Target, the tail terminator protein: MADLVVFPDTDALARTLLLQELAVRGVTGIGVATKLPSPVPNRFVRLFTLPGREVCRRTQWVQVIAQVYDTAGQDVRCSQLAQLVAGILRSAPDVVVDGDATPVSEPCEKHGPYPSEDPDLPGRPRYQVNLTWTVQSSVTP

Starting antibody Fv: VH: QVQLQESGPGLVKPSQTLSLTCSFSGFSLNTEDDGVGWIRQPSGKGLEWLAHIDAYNVKFYNPSLKSRLTISKDTSKNQVSLKITSVTAADTAVYFCAHLNGLLYYFDYWGQGTLVTVSS VL: DIQMTQSTSSLSASVGDRVTITCRASQSVDGWLNWYQQKPGKAVKLLIYYASYLYSGVPSRFSGSGSGTDYTLTISSLQQEDFATYFCQQHSIGLGTFGQGTKLEIK

Computed backbone of the complex, before any changes:
């Protein structure tokens, strides 16, 4: 029976990586999800991945998007968290998650963080980070 | 209606592995809105969070117990399991499972609990 | 780890009293704090989430407040059914910690 090539759940990977690395660094009080809850917490990262272009059967590009929120008047704190989030997500090729190397390899590209207002939350700072991950299948032939 | 029910062995000998199962209805582990957690309470004492798992299979463990805990899910059966290795008398408690809101991280529906006693 | 302290382990009060239960975190939890009620023989109930939001179906006499490290649960006019043990809980994404509980007793 031929092996199936199955790509990892990149939303789950991004979420686990970010939460693990924030915890290691003692950063607390940051919510992380793919959608905004109601109410929206003071400090929150909306983190999701977008369908990527298949490079070859075992490799695809995946866009990772992080939207970092804080409360009104906390623009600098929001920007600083966004820089940390960007660094954590960019480190995916170098880190271990649940005892395993991630399926993310070089090259990776990072764009931002940059200010990006959420029209549904006027007056609250939001910074966005876009990354491209090169993602490998987890199944060996 | 959301319902959760714990099942476990009742009595476990020291050094053995404690296995618990949470069976639930009224939700499925299909969205990030939903998770299941385990909390325990020794007799006359407070609540201690043990672990939780979400629909993405992301797992979180109480750091003081992490080396002894394993949480897993079976989505087809609407069940979540917890194992605790190398048990001692300190693990004697009522064990609860509860629905977790995966966005705001609160436990809104709890089971009635199951007593587990660790004794020779 | 974040430690949650409920400085009062037991509190006596009468029906009609205004009751305040306090919870202190060892470091800021930025509003990620929940309050629960436990009665013997009953399922644990969520009262308050994210510091001050009242969970659906919870009577309006319950309210939560606080920020940073210091949080309170207030019952504005104590009812007979409110005699129970109350726990705070922080949830710094990936870690959950309960306070040791405050038992609210008659007199």
């Amino acid at each position: 029976m031929a092996d199936l090539v199955v790509f990892p759940d990149t939303d789950a990977l991004a979420r686990t990586l970010l939460l693990q690395e924030l915890a290691v660094r003692g950063v607390t009080g940051i919510g992380v999800a793919t959608k905004l809850p109601s109410p929206v917490p003071n400090r929150f990262v909306r983190l999701f991945t977008l369908p990527g272009r298949e490079v070859c059967r075992r490799t695809q590009w995946v866009q990772v998007i992080a939207q970092v929120y804080d409360t009104a008047g906390q623009d600098v704190r929001c920007s600083q968290l966004a820089q940390l989030v960007a660094g954590i997500l960019r480190s995916a090729p170098d880190v271990v998650v649940d005892g395993d190397a991630t399926p993310v390899s070089e090259p990776c590209e990072k764009h931002g963080p940059y200010p990006s207002e959420d029209p549904d939350l006027p007056g609250r700072p939001r910074y966005q980070v876009n990354l491209t991950w090169t993602v490998q299948s987890s199944v060996t032939p | 209606q959301v319902q959760l029910q714990e099942s476990g062995p009742g009595l476990v000998k020291p050094s053995q592995t404690l296995s618990l199962t949470c069976s639930f209805s009224g939700f499925s582990l299909n969205t990030e809105d939903d998770g299941v957690g385990w909390i325990r309470q020794p007799s006359g004492k407070g609540l201690e969070w043990l672990a939780h798992i979400d629909a993405y299979n992301v797992k979180f463990y109480n750091p003081s117990l992490k080396s002894r805990l394993t949480i897993s899910k079976d989505t087809s059966k609407n069940q979540v399991s917890l194992k605790i290795t190398s048990v001692t008398a300190a693990d004697t408690a009522v064990y609860f499972c509860a629905h977790l809101n995966g966005l705001l991280y609160y436990f809104d529906y709890w089971g009635q609990g199951t007593l587990v006693t660790v004794s020779s | 780890d974040i430690q949650m302290t409920q400085s009062t382990s037991s509190l006596s009060a009468s029906v009609g009293d205004r009751v305040t239960i306090t919870c202190r975190a060892s470091q800021s939890v930025d509003g990620w704090l929940n309050w629960y009620q436990q009665k013997p023989g009953k399922a644990v109930k969520l009262l308050i989430y994210y510091a001050s939001y009242l969970y659906s179906g919870v009577p309006s006499r319950f309210s939560g407040s606080g920020s940073g490290t210091d949080y309170t649960l207030t019952i504005s006019s104590l009812q007979q059914e409110d005699f129970a043990t109350y726990f705070c809980q922080q949830h710094s994404i990936g870690l959950g910690t309960f306070g040791q509980g405050t038992k609210l007793e008659i007199k």

The site joins a helical face of the target, including R15 and L19, to a stretch of loops and strands running from G26 to F44. The heavy chain supplies the charge pairing, with D54 meeting target R15 and D33 meeting target K35, while its CDR-H3 leucines, L103 and L104, cover target P37. The light chain lays W32, Y50 and Y53 over a surface rich in glycine and proline, and its CDR-L3 lies by target L19 and T28. Residues are numbered sequentially along each chain, rather than by an antibody convention. All structures here are computed, so every effect on binding is a prediction, not a measurement.

The first candidate combines heavy-chain L103->M with light-chain D30->R, and predicted binding is greatly reduced. Originally, heavy-chain L103 rests against target K35 and P37, and light-chain D30, in CDR-L1, hydrogen-bonds to target N42. The candidate cannot be placed reliably on the target, so the effects of the flexible methionine and the charge reversal remain unknown. The starting design stays as the current lead.

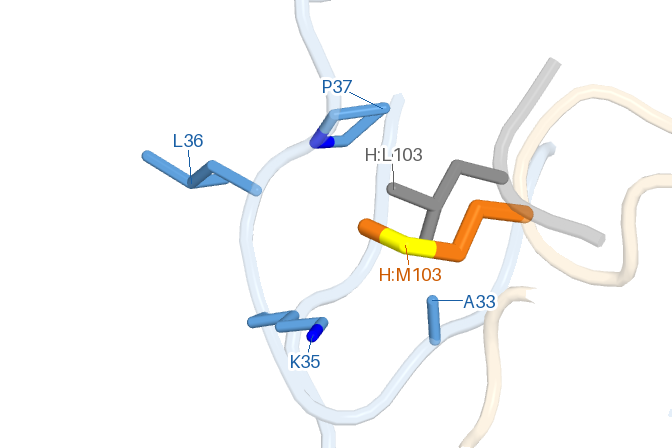
Heavy-chain L103->M beside target K35 and P37, with the old side chain gray, the new one orange and target residues blue. In every panel, a dashed line is a polar contact in that particular model; the text counts only contacts that most of the models share.

Changing heavy-chain L104->V and Y105->W in CDR-H3 gives a predicted loss. The shorter valine keeps target P37 but no longer reaches P41. Tryptophan finds target L19, yet lacks the tyrosine's hydrogen bond to target R15. Either missing interaction could outweigh the new hydrophobic contact.

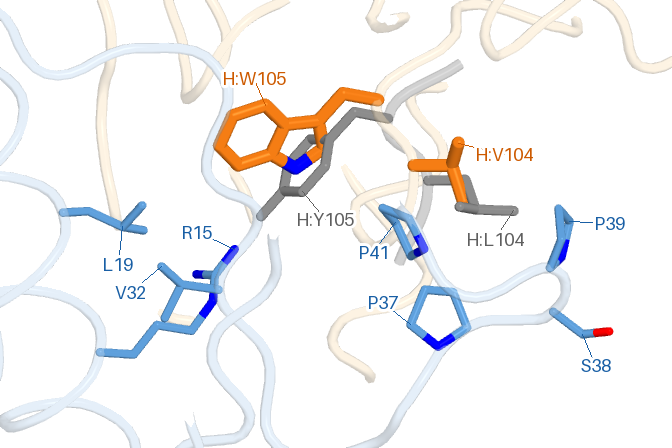
Heavy-chain L104->V and Y105->W with target R15, L19, P37 and P41.

With heavy-chain D33->E and light-chain S92->T, predicted binding is improved. The longer glutamate in CDR-H1 retains the salt bridge to target K35 and also packs against that lysine, while neighboring heavy-chain E32 gains a salt bridge to target R15. Threonine contacts target G29, where serine met T28. Either modest enlargement may help, and both enter the current lead.

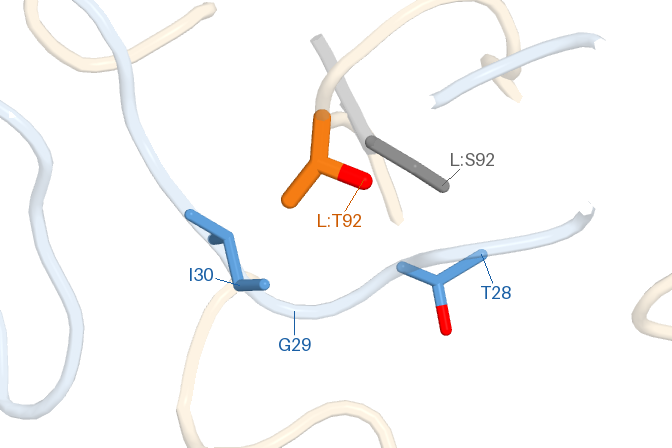
Light-chain S92->T beside target T28, G29 and I30.

The pairing of heavy-chain E32->D with light-chain Y49->L is computed to be unfavorable. Aspartate keeps the hydrogen bonds to target T34 but loses the R15 salt bridge, the A33 contact and the bond to the K35 backbone, plausibly through its shorter reach. The framework leucine settles against target P39, which tyrosine only grazed, but this apparently does not compensate.

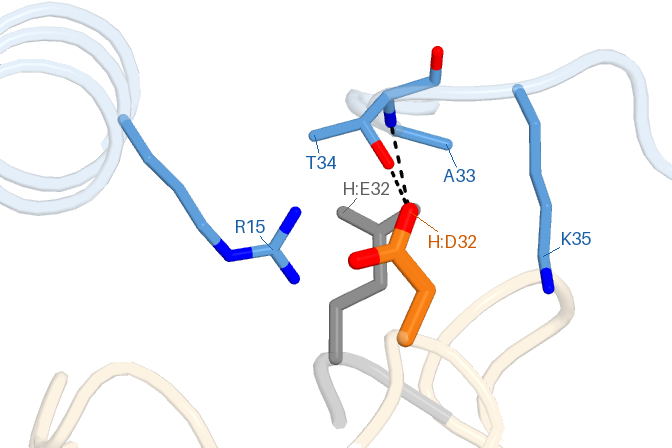
Heavy-chain E32->D with target R15, A33, T34 and K35.

Heavy-chain E32->H together with light-chain Y50->N makes the modelled interaction weaker. Histidine still hydrogen-bonds to target T34 but forms no salt bridge with R15. In CDR-L2, asparagine scarcely reaches target P41 and loses the tyrosine's bond to the target N42 backbone. Aromatic rings pack well on proline, so the light-chain change is as plausible a cause as the lost charge.

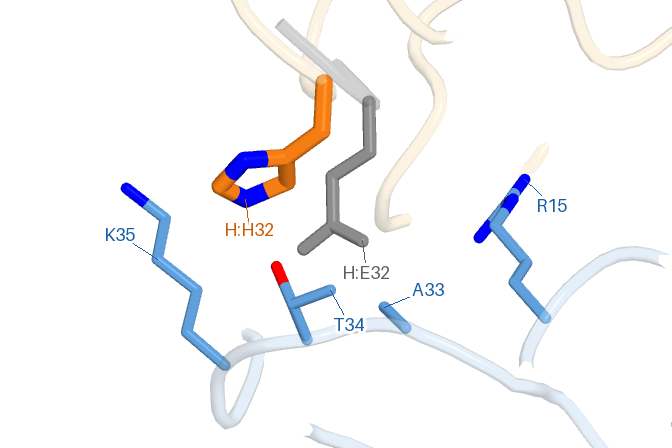
Heavy-chain E32->H near target R15, T34 and K35.

Heavy-chain S28->P and light-chain I93->W bring a predicted gain. In the current lead, the isoleucine touches target L19 and I30. Tryptophan instead spreads across target L22, A23, G26, V27 and T28, where the helix gives way to a loop, and hydrogen-bonds to the V27 backbone. Light-chain W32 also gains target F44, although light-chain D30 loses its bond to target N42. The CDR-H1 proline makes no lasting contact, so the broad indole is the likelier contributor, though an effect on loop shape is possible. Both changes are carried forward.

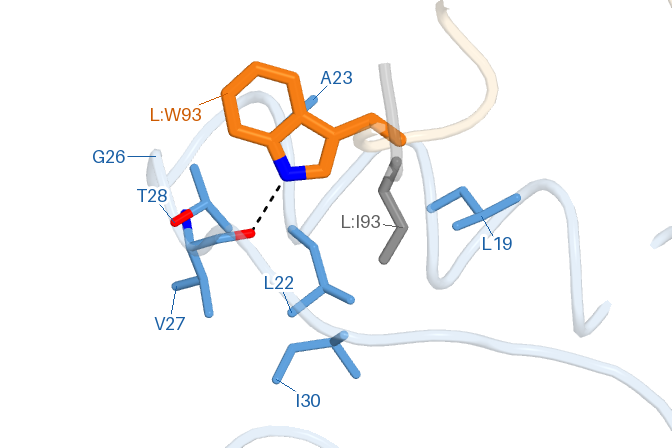
Light-chain I93->W among target L19, L22, A23, V27 and T28.

A candidate bearing heavy-chain V58->I and light-chain T92->D shows a large predicted loss. The CDR-H2 residue only brushes the target helix in either form, and aspartate contacts target T28 as threonine did. Next door, however, light-chain W93 slips from target L22 and A23 toward L19 and I30. A charge that is costly to bury may be disturbing this patch.

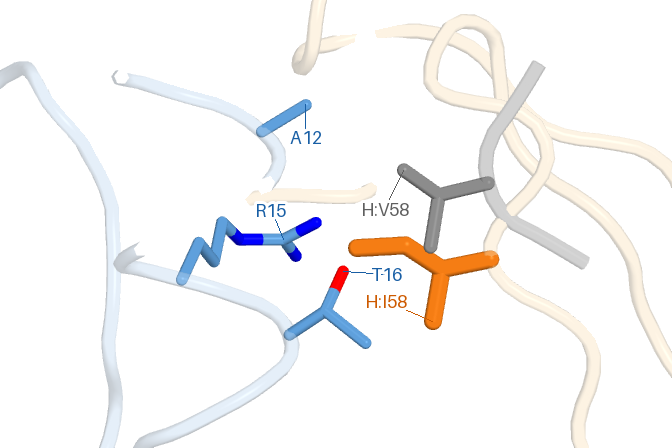
Heavy-chain V58->I near target A12, R15 and T16.

When heavy-chain L103->I and L104->G are combined, predicted binding falls sharply. Both leucines previously covered target P37, and no dependable arrangement emerges for their replacements. Glycine removes a hydrophobic side chain and loosens the backbone, while isoleucine branches closer to it, so CDR-H3 may lose its fit.

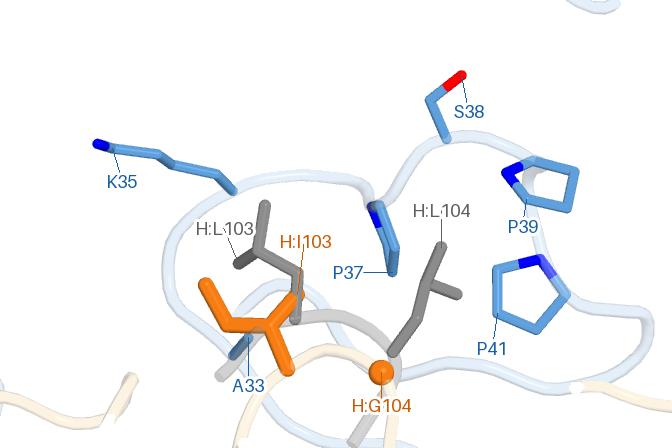
Heavy-chain L103->I and L104->G with target K35, P37 and P41.

Heavy-chain Y56->Q with light-chain D30->I is computed to be strongly unfavorable. In the current lead, the CDR-H2 tyrosine lies against target D9 and A12, and the aspartate against target G29. Removing a ring or a polar group could each matter, but the modelled complex is too uncertain to supply an explanation.

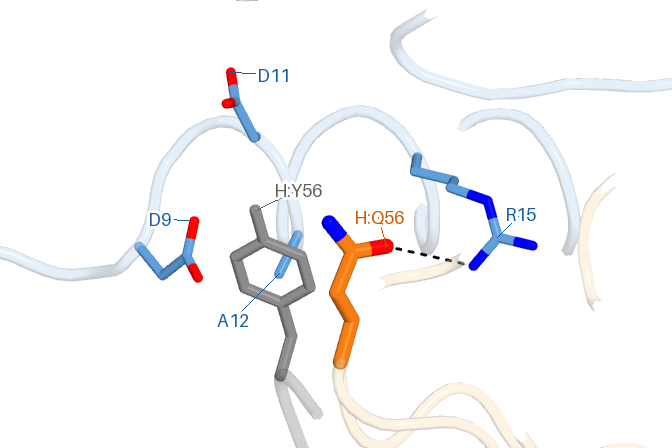
Heavy-chain Y56->Q beside target D9, D11, A12 and R15.

Predicted binding is reduced by heavy-chain E32->I plus light-chain W93->L. Isoleucine gives up the salt bridge to target R15 and the hydrogen bonds to T34. Leucine contacts target L19, L22 and A23 on the helix, but leaves the G26 to T28 loop, and its side chain has no donor for the V27 backbone. Both sites lose interactions, so this candidate cannot separate their costs.

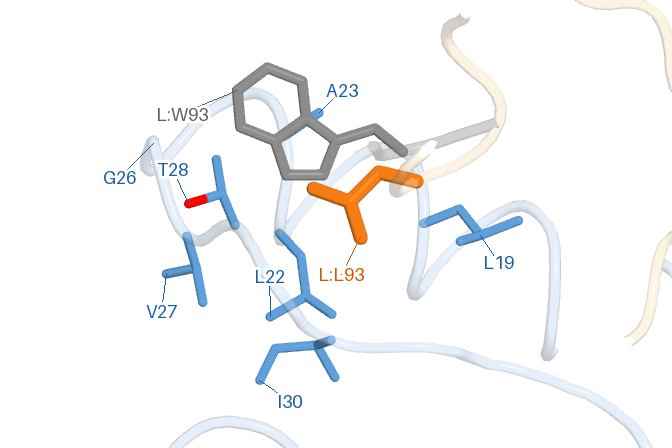
Light-chain W93->L with target L19, L22, A23 and V27.

The modelled interaction gets weaker with heavy-chain E33->D and light-chain W93->V. Aspartate preserves the salt bridge to target K35 but not the additional packing. Valine, like leucine, is confined to target L19, L22 and A23, suggesting that hydrophobic contact with the helix does not replace the indole's reach into the loop.

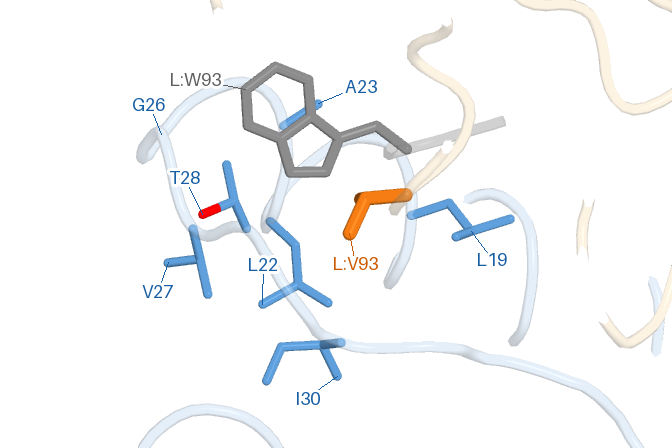
Light-chain W93->V among target L19, L22, A23 and T28.

Heavy-chain L104->Q and light-chain W93->I produce a large predicted loss. The polar glutamine only skims target P37, and heavy-chain L103 loses its packing on that proline too. Isoleucine contacts target I30 in place of the tryptophan's whole patch. Disrupting two separate hydrophobic anchors may explain the size of the effect.

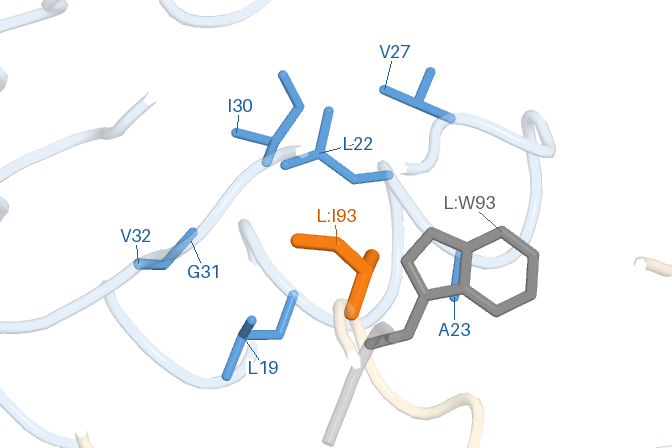
Light-chain W93->I near target L22, A23, V27 and I30.

For heavy-chain E32->I with light-chain G96->S, predicted binding is improved. Isoleucine trades the polar bonds to target R15 and T34 for packing on K35, whose long side chain offers a nonpolar surface. Heavy-chain Y56 and V58 gain contacts with target D11 and A12, respectively. Neither glycine nor serine in CDR-L3 contacts the target consistently, so any effect there is probably indirect. Both changes join the current lead. The same isoleucine appeared earlier with light-chain W93->L, which now looks the more likely source of that predicted loss.

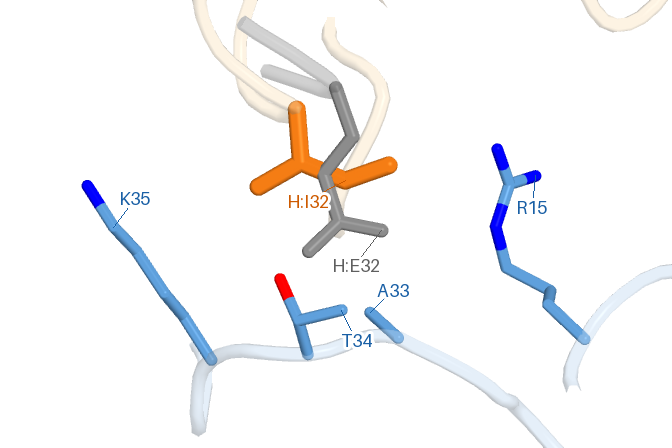
Heavy-chain E32->I with target R15, A33, T34 and K35.

Combining heavy-chain L103->V and light-chain W32->Q leaves the modelled interaction much weaker. Glutamine keeps the hydrogen bond to the target G29 backbone but loses the ring's packing on G29, G31, P41 and F44. Valine retains target P37 and exchanges K35 for A33 and F44. The antibody shifts, and heavy-chain E33 loses its salt bridge to target K35, suggesting that one or both original side chains help set the orientation.

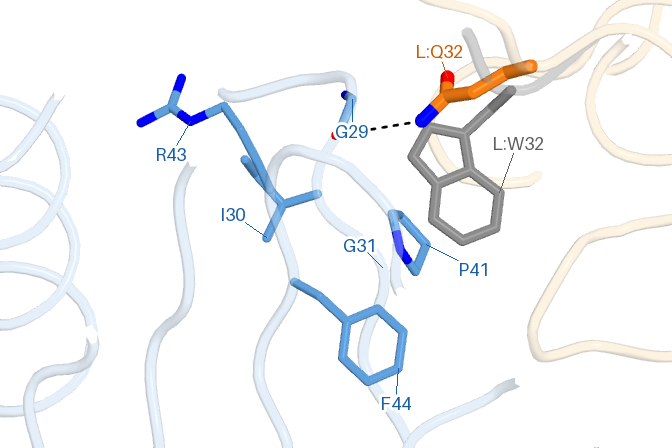
Light-chain W32->Q beside target G29, G31, P41 and F44.

Heavy-chain Y56->D alongside light-chain W93->I is computed to be unfavorable. Aspartate keeps target A12, loses D11 and gains a salt bridge to R15, but also sits close to the like charge of target D9. Isoleucine withdraws from the target loop to L19, L22 and A23. Repulsion and lost loop coverage could each offset the new ion pair.

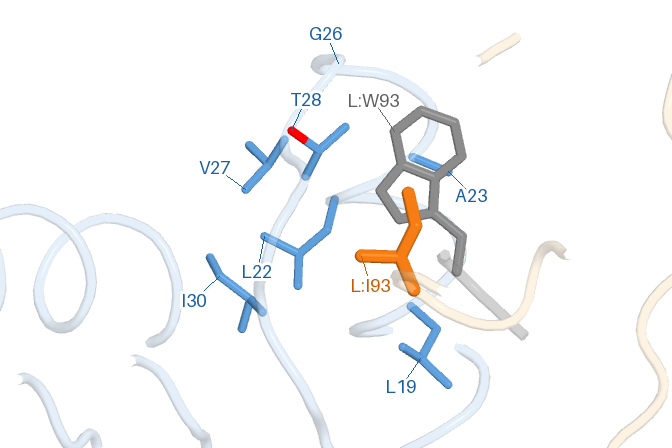
Light-chain W93->I with target L19, L22, A23 and G26.

With heavy-chain L103->H and Y105->V, predicted binding is greatly reduced. In the current lead, the leucine packs against target K35 and P37, while the tyrosine lies at the edge of contact with target R15 and V32. No trustworthy placement is obtained for the candidate, so a poor match between polar histidine and proline, or lost support for CDR-H3, remains conjecture.

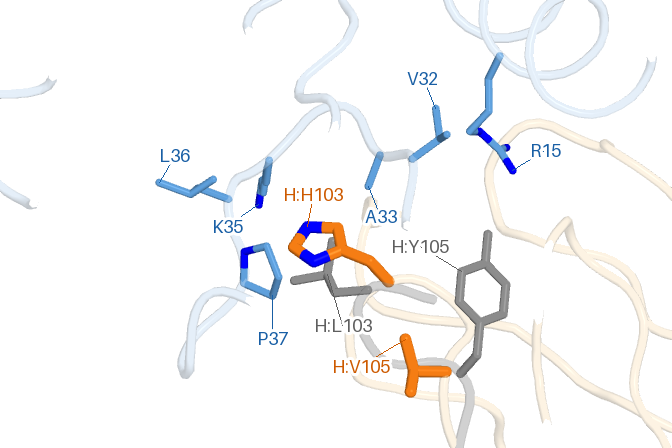
Heavy-chain L103->H and Y105->V, overlaid on the current lead's pose, near target R15, V32, K35 and P37.

Light-chain T92->D and W93->I give a large predicted loss. Aspartate stays on target T28 and adds a bond to the G29 backbone, while isoleucine again covers only the helix. Across the interface, heavy-chain I32 loses its packing on target K35 and heavy-chain E33 loses its salt bridge. Both candidates carrying light-chain D92 fare very poorly, which argues against that charge, although neither isolates it.

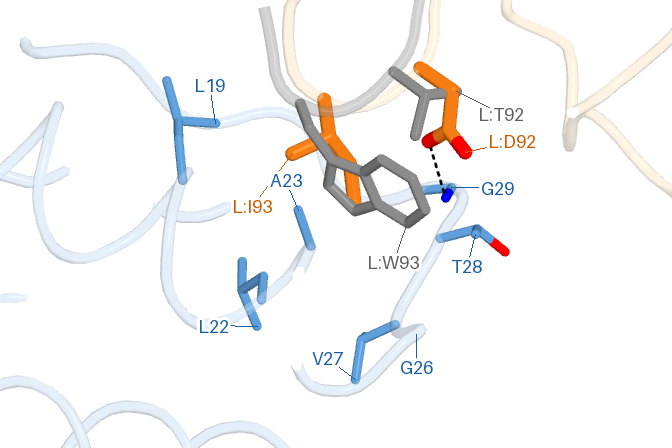
Light-chain T92->D and W93->I with target L22, A23, T28 and G29.

The best design overall is the lead formed by adding heavy-chain E32->I and light-chain G96->S: VH: QVQLQESGPGLVKPSQTLSLTCSFSGFPLNTIEDGVGWIRQPSGKGLEWLAHIDAYNVKFYNPSLKSRLTISKDTSKNQVSLKITSVTAADTAVYFCAHLNGLLYYFDYWGQGTLVTVSS VL: DIQMTQSTSSLSASVGDRVTITCRASQSVDGWLNWYQQKPGKAVKLLIYYASYLYSGVPSRFSGSGSGTDYTLTISSLQQEDFATYFCQQHTWGLSTFGQGTKLEIK

It carries heavy-chain S28->P, E32->I and D33->E, with light-chain S92->T, I93->W and G96->S. Its predicted binding is greatly improved over the start, and its interface is modelled with confidence. Because the changes arrive in pairs, their individual contributions remain inferences.

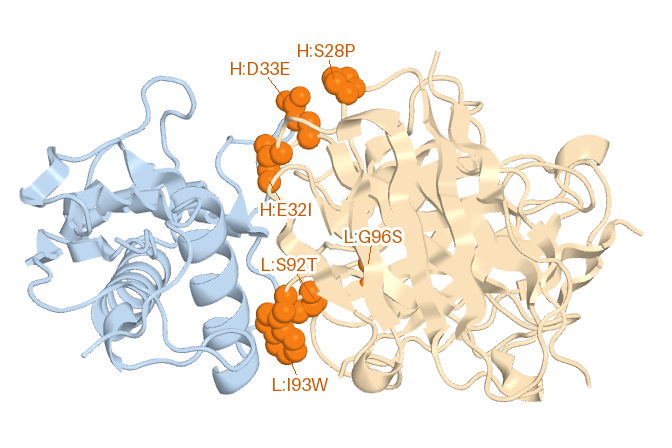
The whole final complex, with the target pale blue, the antibody pale orange and side chains that differ from the start as orange spheres.

For this target, the predictions favor broad aromatic side chains on the light chain. Light-chain W93 spans the target from L22 and A23 to T28 and bonds to the V27 backbone, light-chain W32 covers target G29, G31, P41 and F44, and light-chain Y50 rests on target P41. A small neutral threonine suits light-chain position 92. On the heavy chain, they favor leucines at 103 and 104 over target P37, and tyrosines at 56 and 105. Heavy-chain E33 and the unvaried D54 supply acids for target K35 and R15, whereas heavy-chain position 32 can be hydrophobic. The predictions argue against smaller aliphatic residues at light-chain 93, aspartate at light-chain 92 or heavy-chain 56, polar replacements for the contacting aromatic rings, and even conservative changes to the CDR-H3 leucines.